Mutations in a minibinder modelled against a DUF4911 protein

The starting design is a 93-residue helical minibinder that rests its first and fourth helices against a DUF4911 domain-containing protein from Sporomusaceae. All structures and binding effects described here are predicted by computation, and none was measured.

Target sequence: MSRRYKGTSRFANTARKYEQDSNDIDIKLKACDINLFIRLLEGYENIVMIIPLEPKEGLVKLRPSPDTGDDVREILKTLPIEFEILG

Starting design: GEEEEARLNAAMLEILDRVRSLKRELRRYFRRVVRESRGDRREKRRALRELTRDFERLMRELMREYPEVFREKPNFANFLKLNPRIFVRRLAQ

The two are predicted to dock like this:
């Protein structure tokens, strides 16, 4: 009955991993196109995490997994929607 | 105009639904082949070639059924062909 401590460093490390370093791709597009943009990318079976940062401003973050970054960038070259990749 | 753009967008999403449905069927088929052949490499390669042929057939059908989409959105054909290519590659891993 001495185990009251919750060493949750595993969860903290997971959250830091997602926030620290990634091949994130920040996207700006017209707000009216954001839903189509998301649905087109979702056609690729979770190849990228899509994080709407400011939907009303058309700001979206794409977070590829380590294995899919090149695929995501190739897909972006073929999208039938105008958008800008931010620095 | 705005009405035409909305129709093209809806058609693109209909096309993606058709691709998703085929992917679901082909994933089940591929899993069955792997199970029944106990992972034999020749049988896996044969199945992957059959999947690719089925996607190529679907792509041709979609281009015939939705000619306006591919005329008005010429990059969409490239976008669409990428989908099964990535799907097959990930199954092969």
């Amino acid at each position: 009955m001495s185990r009251r401590y919750k060493g949750t460093s595993r969860f903290a490390n997971t959250a830091r991993k997602y926030e620290q370093d990634s091949n994130d791709i920040d996207i700006k597009l017209k707000a009216c196109d954001i839903n189509l943009f998301i649905r087109l990318l979702e056609g690729y079976e979770n190849i990228v995490m899509i994080i709407p940062l400011e939907p009303k401003e058309g700001l979206v973050k794409l977070r590829p997994s380590p294995d899919t970054g090149d695929d995501v960038r190739e897909i972006l070259k073929t999208l039938p929607i105008e958008f800008e990749i931010l620095g | 105009g705005e009405e035409e753009e909305a129709r093209l967008n809806a058609a693109m999403l209909e096309i993606l639904d058709r691709v998703r449905s085929l992917k679901r069927e082909l994933r089940r088929y591929f899993r069955r082949v792997v199970r029944e052949s106990r992972g034999d490499r020749r049988e896996k390669r044969r199945a992957l070639r059959e999947l690719t042929r089925d996607f190529e057939r679907l792509m041709r059908e979609l281009m015939r059924e939705y000619p306006e989409v591919f005329r008005e959105k010429p990059n969409f054909a490239n976008f669409l062909k990428l989908n099964p290519r990535i799907f097959v590659r990930r199954l092969a891993q």

On binder helix 1, L13 and L16 cover target L36, R39 and L40, while K23 and R27 form salt bridges with target E45. On helix 4, F79, L82 and I86 gather around target Y44 and I75, and R85 and R89 pair with target E74 and D71. All mutations are in the binder. Each round is compared with the reference, the best design up to that point.

Round 1 tests F79D on helix 4, where the phenylalanine lies against target L40, Y44, I75, T78 and L79. Predicted binding is reduced. Aspartate hydrogen-bonds to target Y44 and T78, but this probably cannot repay the lost packing and the cost of placing a charge among nonpolar groups.

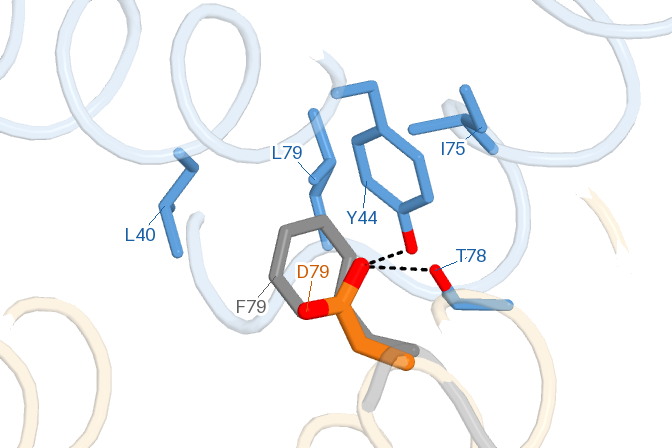
F79D beside target L40, Y44, I75, T78 and L79, with the old side chain gray, the new one orange and target residues blue. Each close-up shows one of several predicted models, with close polar atoms joined by dashes; the description keeps to bonds found in a majority of the models.

Round 2 combines F79S/N83M, replacing the same ring and an asparagine that hydrogen-bonds to the backbone of target G43 and Y44. The pair is predicted to be damaging. Serine hydrogen-bonds to target T78, and methionine touches Y44 without the asparagine's bonds. Loss of the ring is a plausible cause, though the effects are not separated.

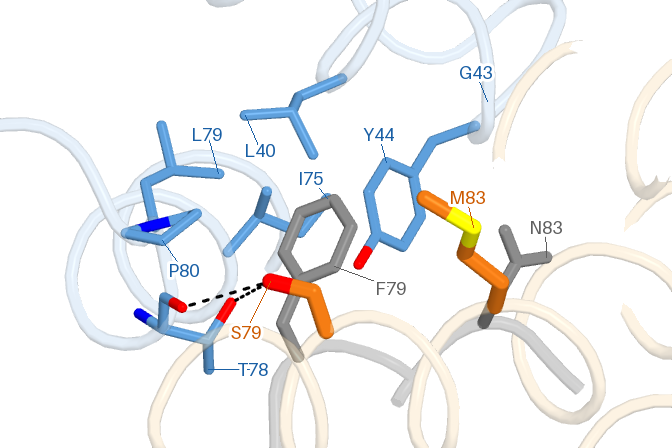
F79S/N83M with target L40, G43, Y44, I75, T78, L79 and P80.

Round 3 introduces L13Y/N83L. Binder L13 rests on target L36 and R39, and N83 bonds to the G43 and Y44 backbone. Predicted binding improves, and this design becomes the reference. Tyrosine keeps the leucine's contacts and adds a hydrogen bond to the target L36 backbone, while L83 lies on Y44. Binder D17 also pairs with target R39. Either mutation, or both, could supply the gain.

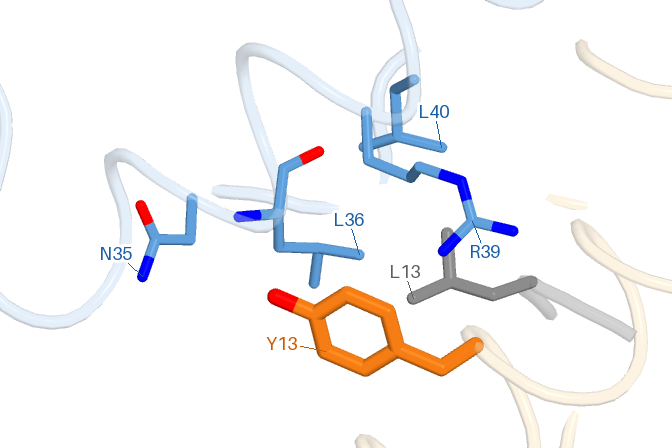
L13Y with target N35, L36, R39 and L40.

In round 4, N78D alters a helix 4 residue that touches target T78. The mutation is predicted to be tolerated, and the reference stays. Aspartate, similar in shape, keeps the contact, suggesting that this spot accepts a negative charge.

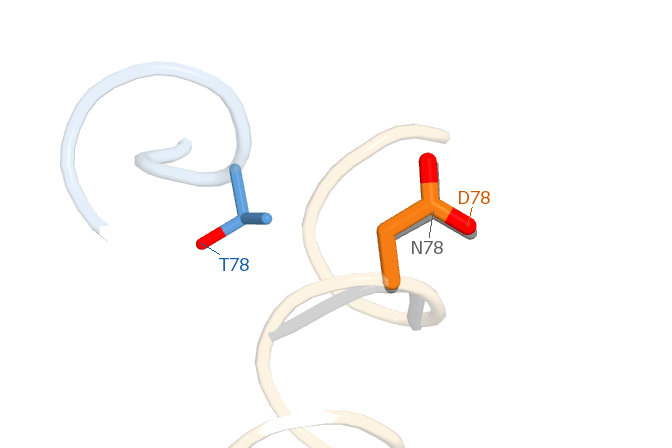
N78D next to target T78.

Round 5 tests R20I on helix 1, where the arginine sits near the like charge of target R39. Predicted binding falls. Isoleucine removes that pairing and touches target G43, but binder L16 loses its contact with R39. The contacts do not clearly explain the result.

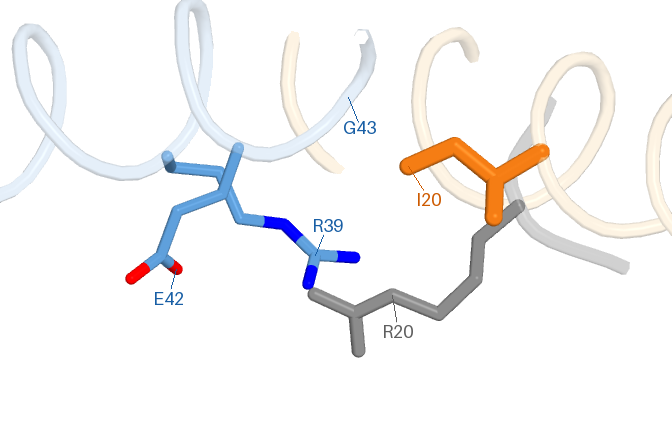
R20I with target R39, E42 and G43.

Round 6 makes I86F on helix 4, at a residue lying against target Y44 and I75. This is predicted to be advantageous and is carried forward. Phenylalanine retains both partners and reaches target I47 and D71, so the larger ring probably fills space that isoleucine left open.

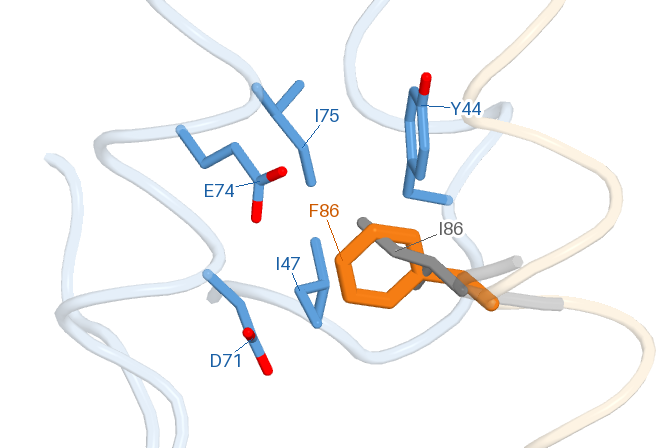
I86F among target Y44, I47, D71, E74 and I75.

In round 7, L16D replaces a helix 1 leucine that covers target R39 and L40. The variant has reduced predicted binding. Aspartate forms a salt bridge with R39 and still touches L40, but a carboxylate is likely a poor cover for that hydrophobic side chain.

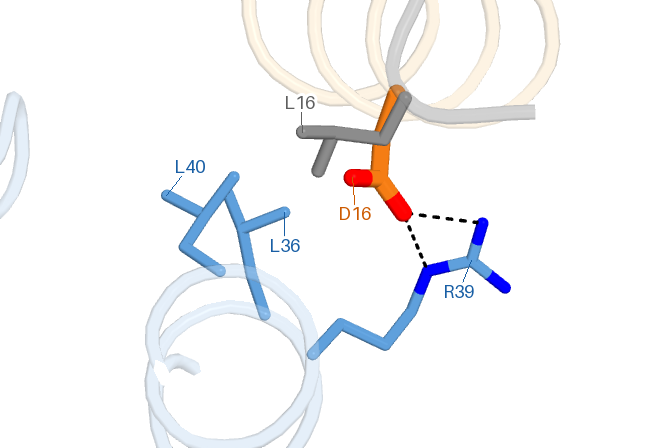
L16D with target L36, R39 and L40.

Round 8 pairs F86W/R89I. The phenylalanine contacts target Y44, I47, D71 and I75, and the arginine forms a salt bridge with D71. Predicted binding is essentially unchanged, so neither is kept. Tryptophan stays on target Y44 and I47 and hydrogen-bonds to the E45 backbone, while isoleucine finds no lasting partner. Binder R85 also loses its bridge to target E74. Gains and losses may cancel.

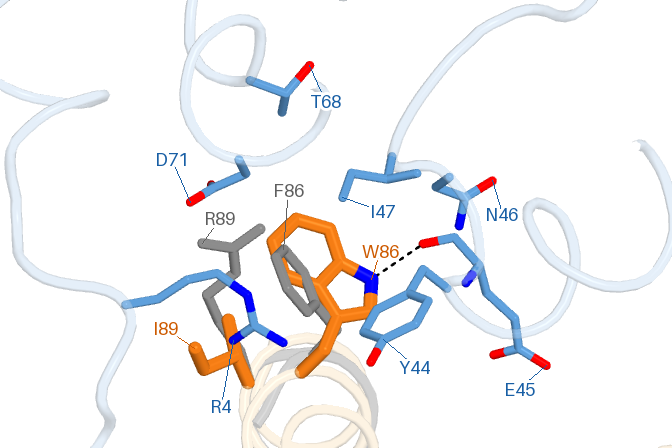
F86W/R89I, with the old binder laid onto the new pose, near target Y44, E45, I47 and D71.

Round 9 applies F79D to the current reference, where the ring touches target L40, Y44, T78 and L79. Predicted binding is sharply reduced. Aspartate contacts only Y44, and hydrogen bonding again appears unable to replace the broad nonpolar contact.

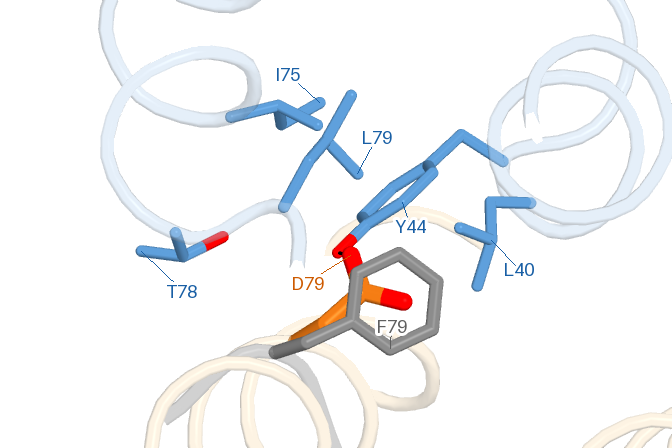
F79D with target L40, Y44, I75, T78 and L79.

Round 10 tests F86T, exchanging the ring that spans target Y44, I47, D71 and I75. The change is predicted to be damaging. Threonine reaches only Y44, and the bridge from binder R85 to target E74 disappears. The small side chain probably leaves the site underfilled.

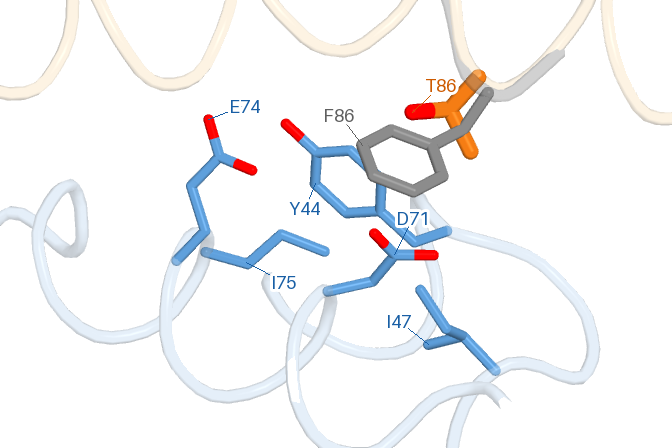
F86T among target Y44, I47, D71, E74 and I75.

Round 11 makes Y13L/K23Q on helix 1. The tyrosine touches target L36 and R39 and bonds to the L36 backbone, while the lysine bonds to the G43 backbone and pairs with E45. Together the mutations reduce predicted binding. Leucine keeps the packing without the hydrogen bond, and glutamine keeps the G43 bond without the salt bridge. Either loss could matter.

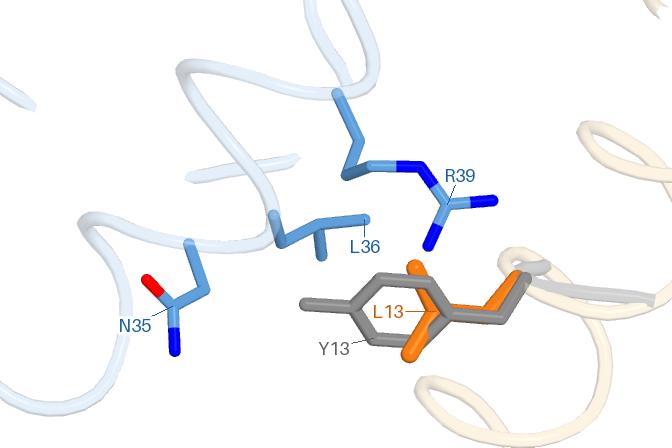
Y13L with target N35, L36 and R39.

In round 12, F76M changes a helix 4 residue that touches target L40 and P80. Predicted binding stays about level, and the reference is retained. Methionine contacts both residues, presumably because it is long and flexible enough to stand in for the ring.

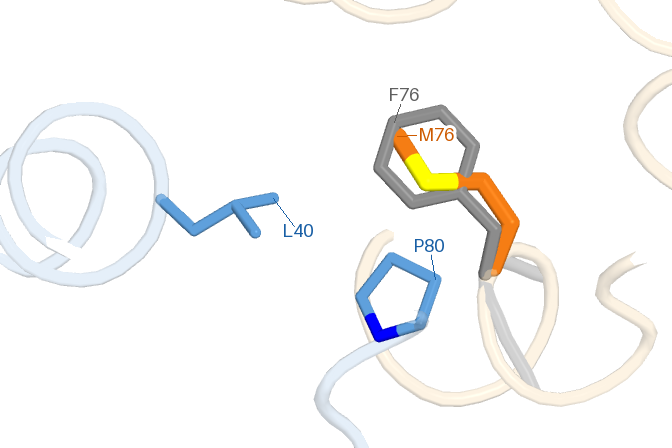
F76M with target L40 and P80.

Round 13 combines K73L/F86E. The lysine, in a binder loop, leans on target P80, and the phenylalanine covers target Y44, I47, D71 and I75. The pair is predicted to be severely damaging. No reliable bound arrangement emerges, so new contacts cannot be assigned. Glutamate would put a negative charge on a nonpolar patch near target D71 and E74, although K73L may also contribute.

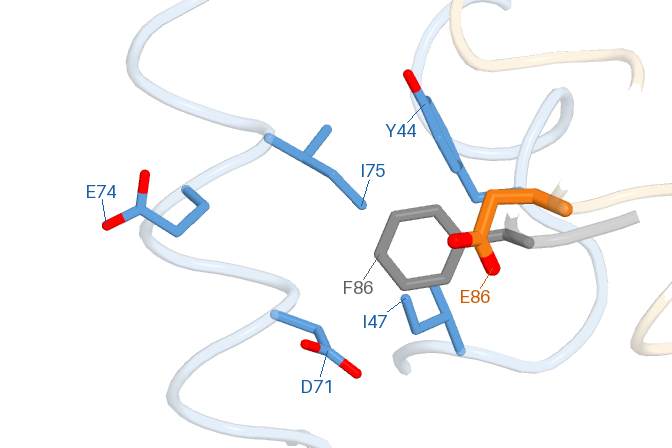
F86E with target Y44, I47, D71, E74 and I75.

Round 14 tests F76M/F79L, replacing the rings that contact target L40 and P80, and target L40, Y44, T78 and L79, respectively. Predicted binding declines. Methionine now reaches only P80, and the leucine merely grazes its surroundings. Since F76M alone was tolerated, the shorter reach of leucine is the likelier cause.

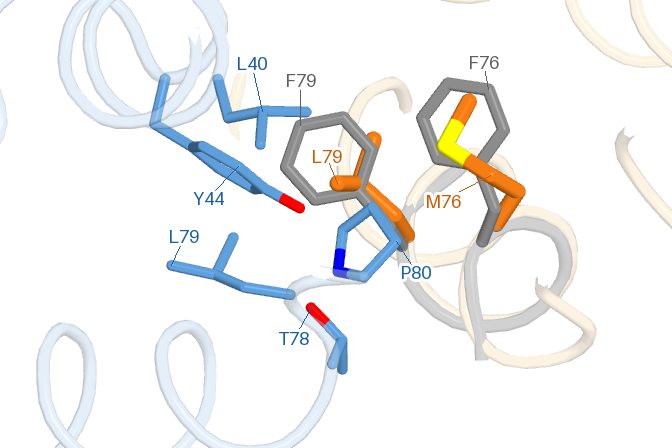
F76M/F79L with target L40, Y44, T78, L79 and P80.

Round 15 introduces N75I on helix 4, where the asparagine makes only faint contact with target K77, T78 and L79. Predicted binding is improved, and the variant becomes the reference. Isoleucine settles against target T78 and P80, probably extending the nonpolar interface at its edge.

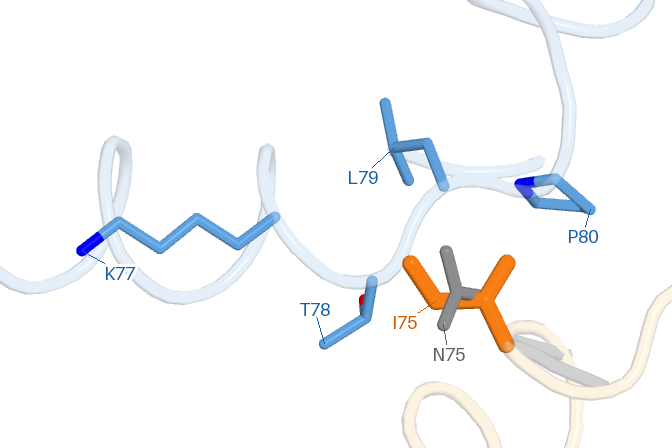
N75I with target K77, T78, L79 and P80.

In round 16, L82M replaces a helix 4 leucine lying on target Y44, E74 and I75. The substitution is predicted to be neutral and is not adopted. Methionine keeps the same partners, consistent with a site that accepts either nonpolar chain.

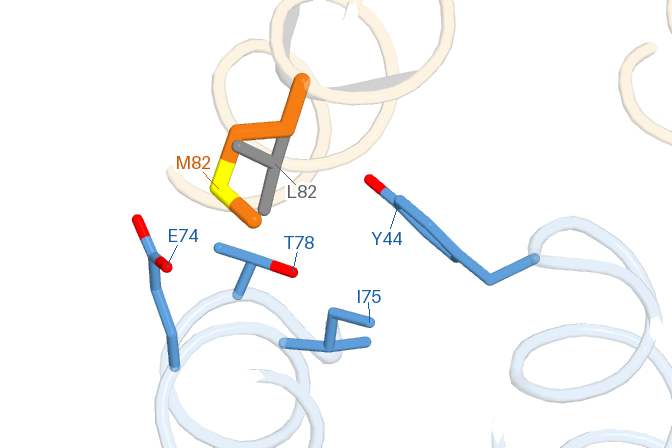
L82M with target Y44, E74, I75 and T78.

Round 17 pairs N78L/F79I. The asparagine touches target T78, and the ring covers target L40, Y44, T78 and L79. Predicted binding is greatly reduced, and the complex cannot be modelled with confidence. A short, branched replacement for the ring is a reasonable suspect given earlier rounds, but neither mutation is tested alone.

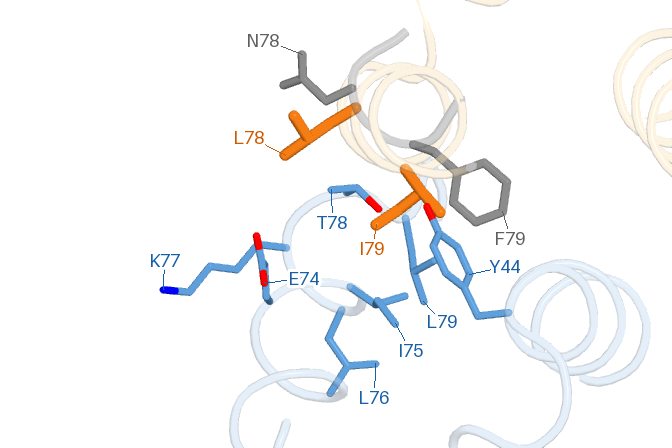
N78L/F79I laid onto the earlier design's pose, near target Y44, I75, T78 and L79.

Round 18 makes F76I, at the ring that bridges target L40 and P80. The mutation is predicted to be strongly damaging. Isoleucine touches P80 but not L40, and binder Y13 loses a hydrogen bond to target N35. The contrast with methionine suggests that this position needs reach as well as hydrophobicity.

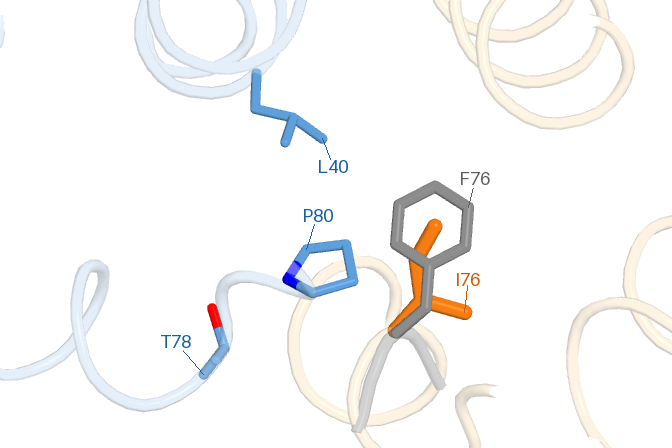
F76I with target L40, T78 and P80.

Round 19 tests L83M, where the leucine rests on target Y44. Predicted binding is about the same, and the reference stands. Methionine adds contact with target G43 and a backbone hydrogen bond to Y44, while binder Y13 loses its bond to N35. These small shifts may offset one another.

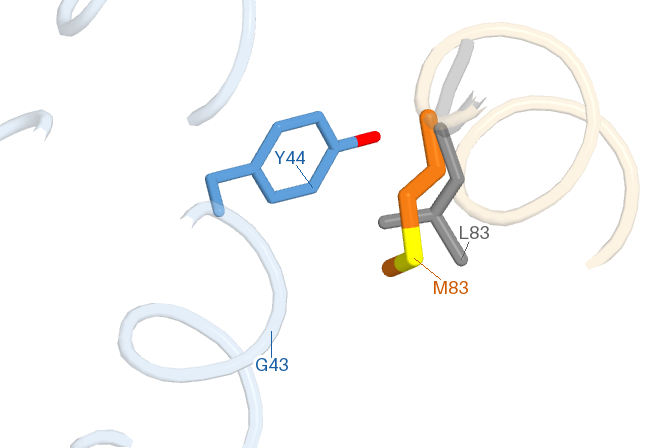
L83M with target G43 and Y44.

The best design is the one from round 15, carrying L13Y/N75I/N83L/I86F. Its interface is modelled with confidence, and its predicted binding is far better than that of the starting design.

Final design: GEEEEARLNAAMYEILDRVRSLKRELRRYFRRVVRESRGDRREKRRALRELTRDFERLMRELMREYPEVFREKPIFANFLKLLPRFFVRRLAQ

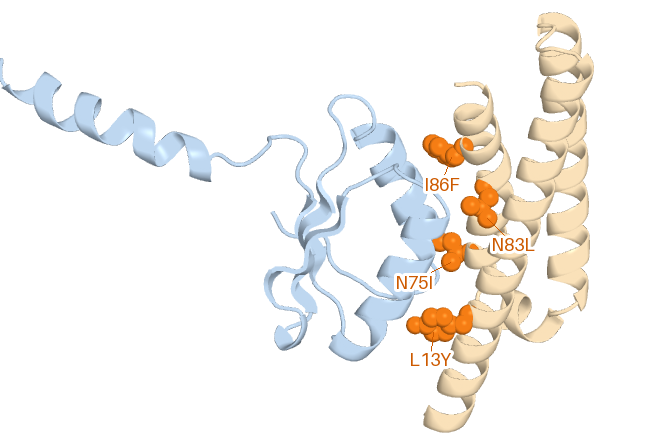
The final complex, with the target pale blue, the binder pale orange and side chains that differ from the start as orange spheres.

For this target, the predictions favor broad nonpolar coverage by binder helix 4. Position 79 does best as phenylalanine, spanning target L40, Y44, T78 and L79, and every variant that replaces it fares worse. Position 86 favors an aromatic ring over target Y44 and I47. Position 76 needs enough reach to touch target L40 and P80, as phenylalanine or methionine does, and position 75 gains from isoleucine against target T78 and P80. Leucine and methionine both serve at positions 82 and 83, and position 78 accepts asparagine or aspartate.

On binder helix 1, the predictions favor keeping L16 over target L40 and retaining R20 despite the nearby like charge. Binder Y13 and K23 are also worth keeping, although their support comes only from paired mutations. The changes to avoid are small or acidic residues at binder positions 79 and 86, aspartate at 16 and isoleucine at 76. In these models, a new hydrogen bond or salt bridge does not make up for losing a well-fitted hydrophobic side chain.